Q: The target is subunit III of the cbb3-type cytochrome c oxidase from Reichenbachiella.

Target sequence: MKPKLTNAIFLVALIISSACSRMTDEQQLEWARGQEVYIANCLSCHGADGKGLGGTYPSLTRTEITPDFTARTRYLIENGSPNAGGMWPISISKKETVEVINYIQNAWGNKADFETLQSSTQLSTN

Starting minibinder: SKEELRKEIKEVQEEIKDYMKRRIKAGKVSPNVLKQYFRVQEKSKEFSKKDDEKQLKDLKKFLKDYLEALKLLP

Co-folded model of the target and the binder:
């Protein structure tokens, strides 16, 4: 197989991404869909960099993503926070919830294994 | 200066408003995006009254980033 001219540029970009990236191509697509969900539903409070807005909206960045963070994030998306004039429930599908969690947990220096719709459901029952 | 920052913040707020008006007229704004837009406009007005230059710089960056992110939506 001979690489096309555009393939050479594309392959260099992909190799650099793959060498620095922990995500498969399918995960990168899911992450990008999660970004759209984030922009439409979350960014207005938490910011494009996930750092919130000085003392008003909390940061979503973490040195380590724990299962407690993941569970809390899913809870807040689905139910909101009744305290503190806080977060409203976000009206999005279960698929979009998983997608936005995977975006949040793997953006801005955050690192976590990808949740799946099935694994999120089974984890809540397990 | 703080006065210059407040002027720049108002300019960004107007850019966001103009962009969103065009998107609304085109029927391309979901109810969630519209609700978040009104929240941004309300909170940015409150925050722009801060008497702290760092907080005003943070608000300006927040709003500029918000506008650029809105452009990524389909």
């Amino acid at each position: 197989m001979k690489p096309k001219l555009t393939n050479a540029i594309f392959l260099v970009a992909l190799i650099i991404s793959s060498a620095c990236s922990r995500m498969t191509d399918e995960q990168q697509l899911e992450w990008a869909r999660g970004q759209e969900v984030y922009i439409a539903n979350c960014l207005s409070c938490h910011g494009a960099d996930g750092k919130g807005l000085g003392g008003t909206y909390p940061s979503l960045t973490r040195t380590e993503i724990t299962p407690d963070f993941t569970a809390r994030t899913r809870y807040l998306i689905e139910n909101g926070s009744p305290n503190a004039g806080g977060m409203w429930p976000i009206s999005i599908s279960k698929k979009e919830t998983v997608e936005v969690i995977n975006y949040i947990q793997n953006a801005w220096g955050n690192k976590a294994d990808f949740e799946t719709l099935q694994s999120s459901t089974q984890l809540s029952t397990n | 200066s703080k006065e210059e920052l407040r002027k720049e913040i108002k300019e960004v707020q107007e850019e966001i408003k103009d962009y969103m008006k065009r998107r609304i007229k085109a029927g391309k704004v979901s109810p969630n995006v519209l609700k978040q837009y009104f929240r941004v406009q309300e909170k940015s007005k409150e925050f722009s009254k801060k008497d702290d230059e760092k907080q005003l710089k943070d608000l300006k960056k927040f709003l500029k980033d918000y506008l650029e992110a809105l452009k990524l939506l389909p």

A: All structures and outcomes here are computed predictions, with no binding measurements behind them.

Q: True or false: the binder mutant N32→H is predicted to outperform the starting design.

A: False, it is predicted to underperform. The binder's N32, on helix 2, hydrogen-bonds to target N41 and the backbone of target S91. With histidine, the binder cannot be placed reliably, perhaps because the ring cannot reproduce the small amide's bonding geometry. The starting design remains the current lead.

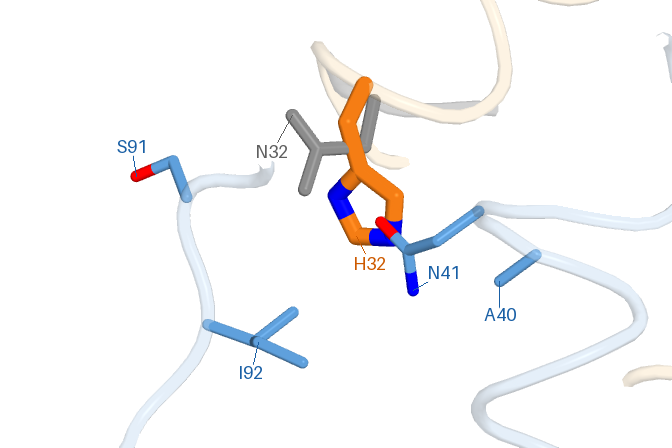
N32→H overlaid on the earlier pose, with the old side chain gray, the new one orange, and target A40, N41, S91 and I92 blue. These views use one predicted model apiece and draw its polar contacts as dashes; the discussion ignores those that don't recur across predictions.

Q: Does F62→H raise, lower or preserve predicted binding?

A: It raises it greatly, and this mutant becomes the current lead. On binder helix 3, F62 rests against target S44, C45, G47 and L53. Histidine still meets C45 and L53 and adds a hydrogen bond to the S44 backbone, suggesting that this spot suits a ring with a polar edge. Binder D65 also gains contact with target A48, and binder P74 with target E36.

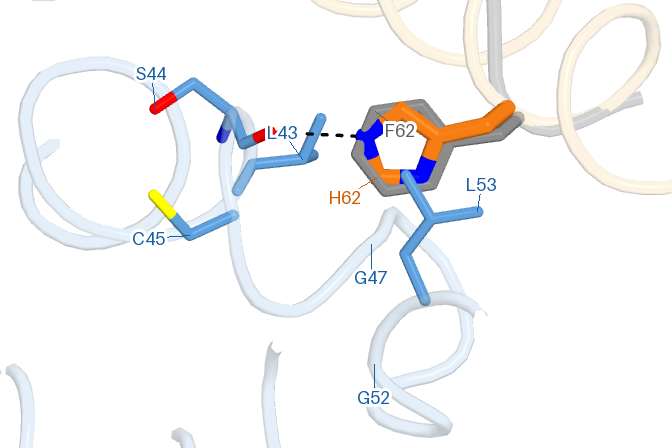
F62→H beside target S44, C45, G47 and L53.

Q: Is F47→R a predicted gain, a loss or neutral for binding?

A: A large loss. The binder's F47, on helix 2, lies against target L53, and the mutant has no dependable bound arrangement. A charged arginine is probably a poor partner for that nonpolar leucine.

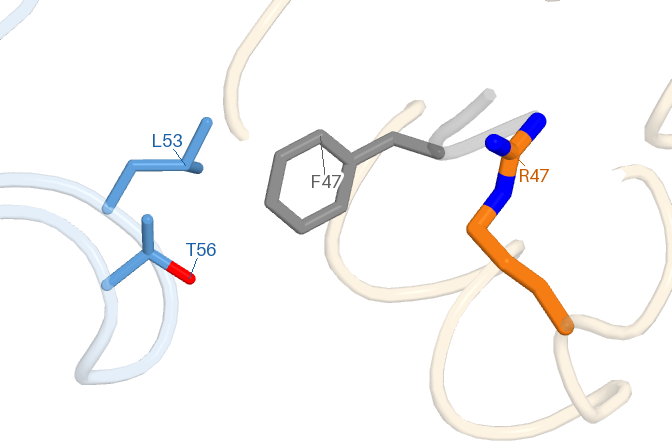
F47→R overlaid on the earlier pose, near target L53 and T56.

Q: Is Q36→D + H62→Y expected to outperform the current lead?

A: No, it is expected to fall far short. The binder's Q36, on helix 2, hydrogen-bonds to target S44 and the backbone of target N41, while its H62 bonds to the S44 backbone. No convincing complex emerges for the mutant. Aspartate may be too short and tyrosine too bulky, but their effects cannot be separated.

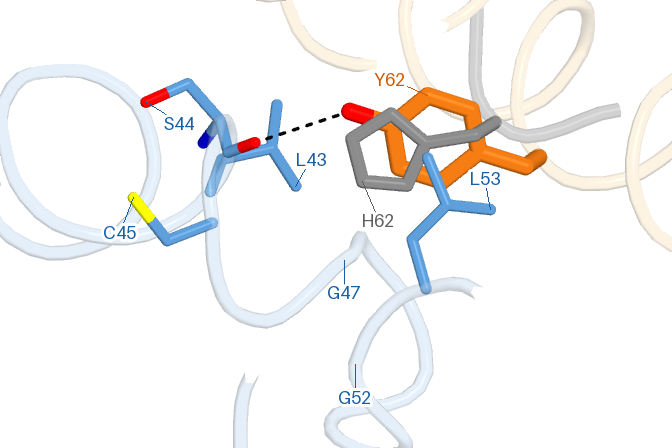
H62→Y among target S44, C45, G47 and L53.

Q: What is D65→E + L72→K likely to do to binding?

A: The prediction is a steep drop. On binder helix 3, D65 sits against target A48, whereas glutamate only grazes A48 and L43. Binder L72 meets target I39, whereas lysine finds no lasting partner. Binder K43 gains contact with target Y57, but binder N32, H62 and P74 lose packing against target N41, L53 and E36, respectively. A charge beside nonpolar I39 may hurt, though either mutation could be responsible.

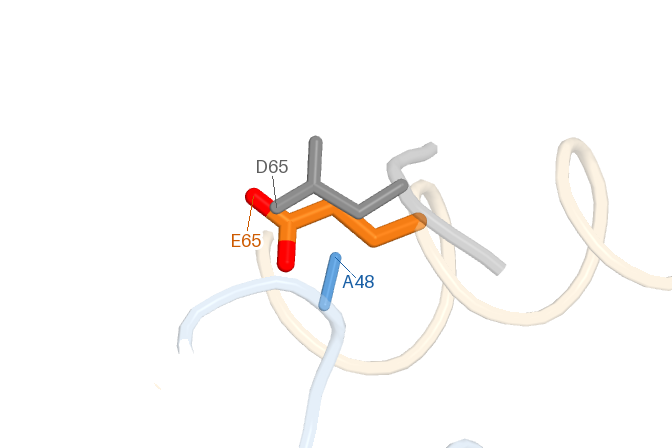
D65→E next to target A48.

Q: True or false: Q36→L is predicted to bind better than the current lead.

A: False, it is predicted to do far worse. Leucine's side chain cannot make glutamine's hydrogen bonds to target N41 and S44, and the binder's placement becomes uncertain. This position seems to need a polar group with enough reach.

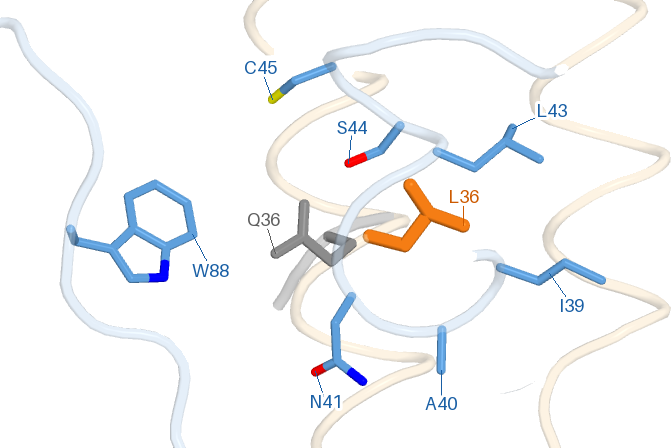
Q36→L overlaid on the earlier pose, near target A40, N41, S44 and W88.

Q: Would A69→L raise, lower or preserve modelled binding?

A: It would lower it. The binder's A69, on helix 3, nestles against target I39 and L43. Leucine keeps both and reaches target A48, but the salt bridge from binder K61 to target D49 disappears, as does the contact of binder P74 with target E36. The branched side chain may shift the helix.

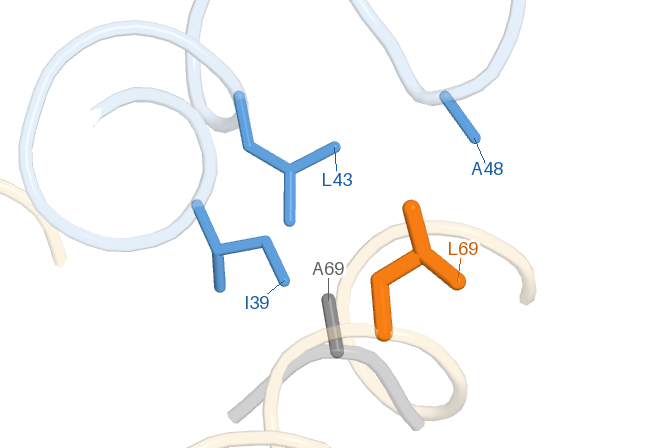
A69→L beside target I39, L43 and A48.

Q: How would you label Q13→R + K43→M: gain, loss or neutral?

A: A predicted gain, and both mutations enter the current lead. Binder position 13, on helix 1, has no persistent target contact before or after. On helix 2, K43 only brushes target Y57, while methionine settles against both Y57 and target L53. An uncharged, flexible chain plausibly suits that hydrophobic patch, although neither mutation is tested alone.

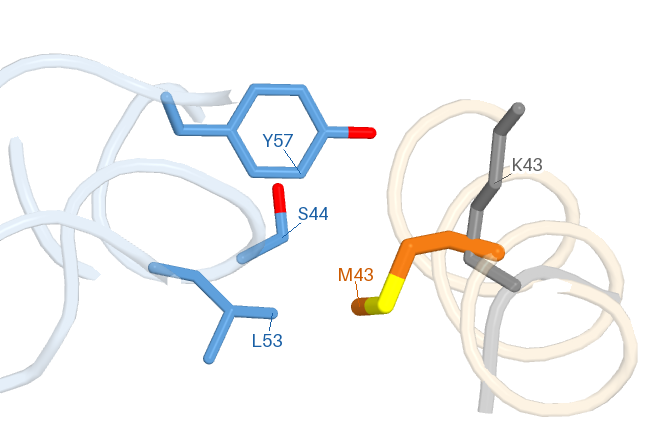
K43→M with target S44, L53 and Y57.

Q: Does A69→M outperform the current lead?

A: No, they are predicted to perform about alike, so alanine stays. Methionine keeps alanine's contacts with target I39 and L43 and extends to Q35 and A48. Binder L73 picks up target E36, but binder M43 loses target Y57. A flexible chain may fit here more easily than leucine, yet the added contact brings no clear benefit.

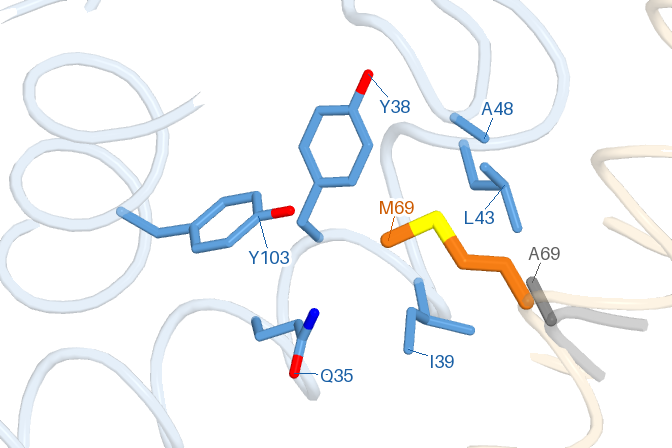
A69→M among target Q35, I39, L43 and A48.

Q: What is R39→Q likely to do?

A: It is predicted to diminish binding sharply. In the current lead, R39 on helix 2 leans on target W88. Glutamine hardly reaches that ring, and binder P74 loses target E36. Arginine's length and flat, positively charged tip probably suit the aromatic surface.

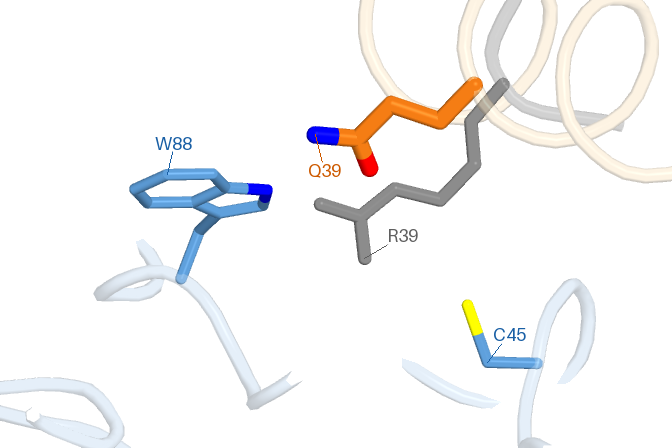
R39→Q near target C45 and W88.

Q: True or false: K61→N + H62→F would beat the current lead.

A: False, its computed binding is much poorer. Binder K61 only skims target D49 in this lead, and asparagine makes no stable contact. Phenylalanine spreads across target S44, C45, G47, G52 and L53 but gives up the backbone hydrogen bond. Binder F47, D65 and A69 also lose target T56, A48 and I39, respectively. This agrees with histidine's earlier advantage, though K61→N may contribute.

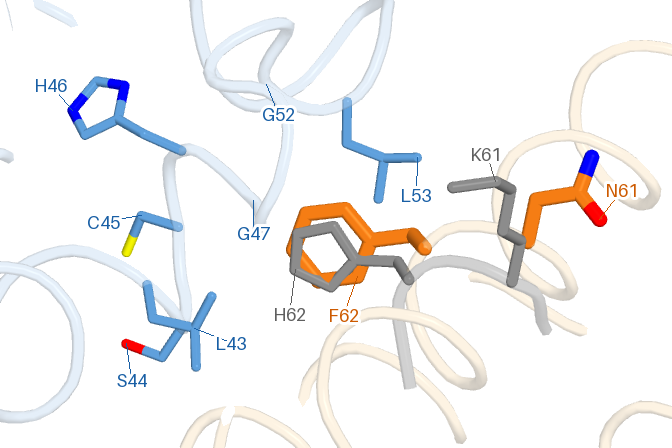
K61→N + H62→F with target S44, C45, G47, G52 and L53.

Q: Does V40→L raise, lower or preserve predicted binding?

A: It raises it, and the mutant becomes the current lead. At this position on binder helix 2, both valine and leucine touch target S44, while binder F47 loses target T56. Leucine may fill the space more snugly, but the contacts alone do not explain the improvement.

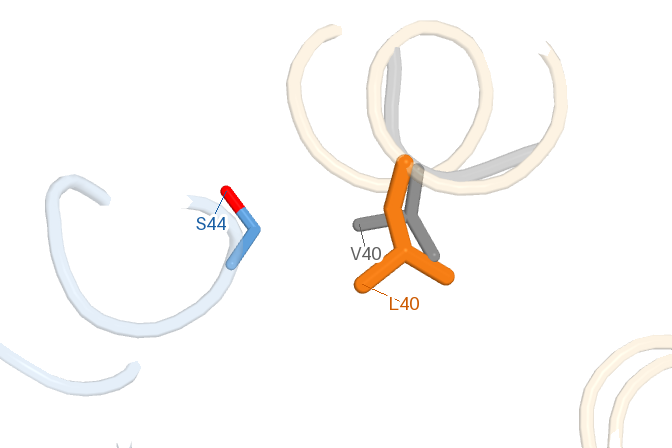
V40→L next to target S44.

Q: Gain, loss or neutral for L40→F?

A: A predicted loss. Phenylalanine meets target S44 as leucine does, but binder H62 loses its contact with target C45. With leucine ahead of both valine and phenylalanine, the position appears to prefer an intermediate size.

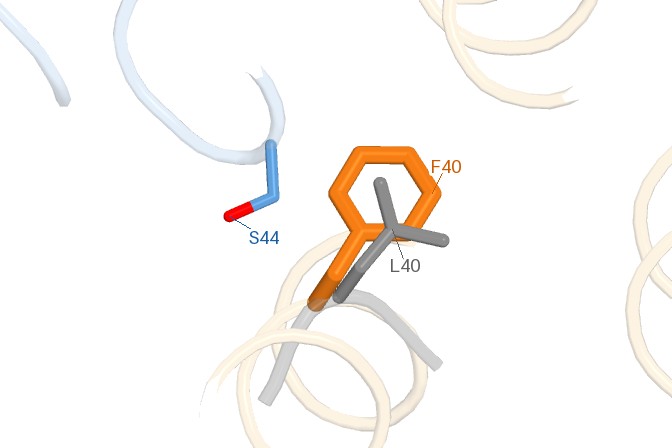
L40→F next to target S44.

Q: Is D65→N expected to outperform the current lead?

A: No, it is expected to underperform by a wide margin. Aspartate's contact with target A48 fades to a light touch. Binder Q36, F47 and L73 gain packing against target S44, T56 and E36, respectively, but binder H62 loses target C45 and binder A69 loses target I39. Asparagine keeps the size without the charge, and the earlier glutamate keeps the charge but is longer. Both features may matter, though glutamate appears only alongside another mutation.

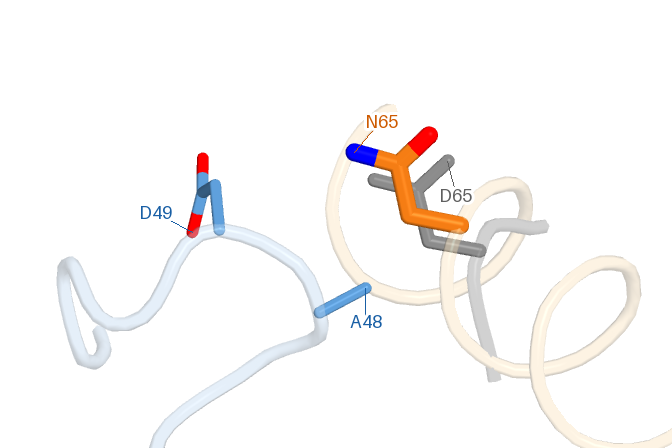
D65→N beside target A48 and D49.

Q: What is L73→F likely to do to binding?

A: It is predicted to weaken it greatly. L73, in the binder's terminal loop, rests on target I39. Phenylalanine touches both I39 and target E36, while binder L72 loses I39 and binder P74 loses E36. The ring seems to displace its neighbours.

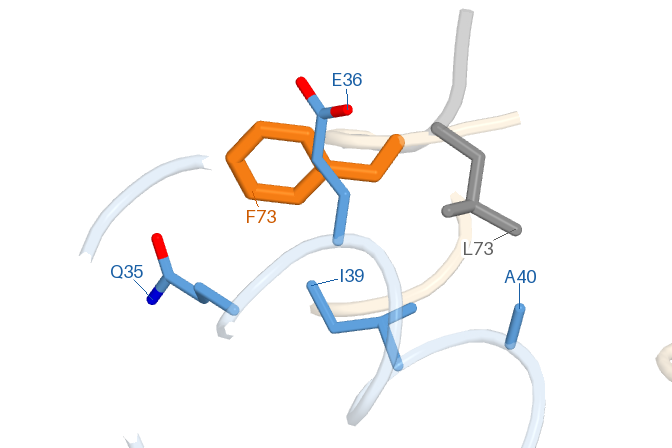
L73→F among target Q35, E36, I39 and A40.

Q: True or false: L70→F is predicted to outperform the current lead.

A: False, it is predicted to underperform. L70, on binder helix 3, only just reaches target I39. Phenylalanine makes fuller contact there, and binder K35 gains target W88, so the contacts do not account for the decline.

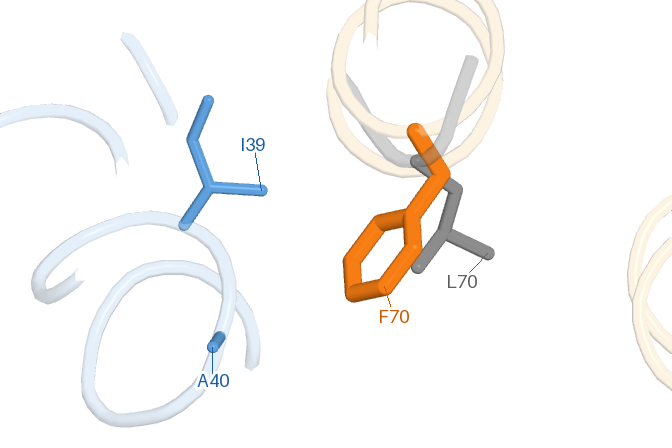
L70→F near target I39 and A40.

Q: Which design comes out best overall?

A: The one carrying Q13→R + V40→L + K43→M + F62→H. It is predicted to bind far better than the start, with a confidently modelled interface.

Final sequence: SKEELRKEIKEVREEIKDYMKRRIKAGKVSPNVLKQYFRLQEMSKEFSKKDDEKQLKDLKKHLKDYLEALKLLP

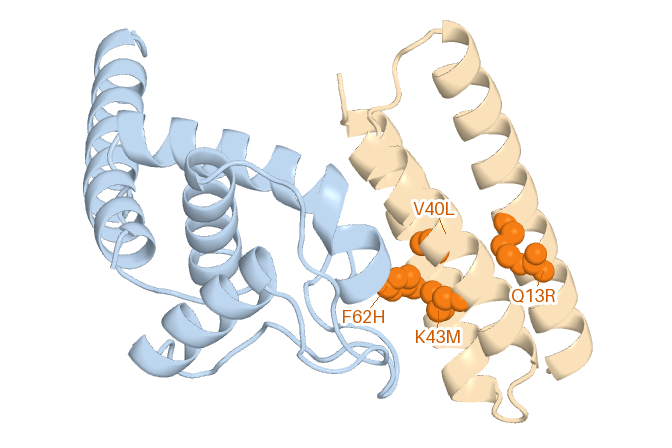
The whole final complex, with the target pale blue, the binder pale orange, and side chains that differ from the start as orange spheres.

Q: What does this target want from a binder?

A: The predictions favor hydrogen bonds surrounded by well-fitted packing, supplied mainly by binder helices 2 and 3. The polar anchors are the amides of N32 and Q36, which engage target N41, S91 and S44, and the ring of H62, which bonds to the target's S44 backbone.

Around them, the predictions favor a long arginine at binder position 39 against target W88, a medium-sized leucine at 40 against target S44, and a short, charged aspartate at 65 beside target A48. Nonpolar binder residues cover the target's hydrophobic patches: M43 and F47 around L53 and Y57, and A69, L72 and L73 around I39 and L43.

They disfavor replacing the polar anchors, putting arginine at binder position 47, shortening R39 or neutralizing D65. Extra bulk also calls for caution: leucine at binder position 69 and phenylalanine at 40, 70 or 73 all lower predicted binding, even where the new side chain touches more of the target.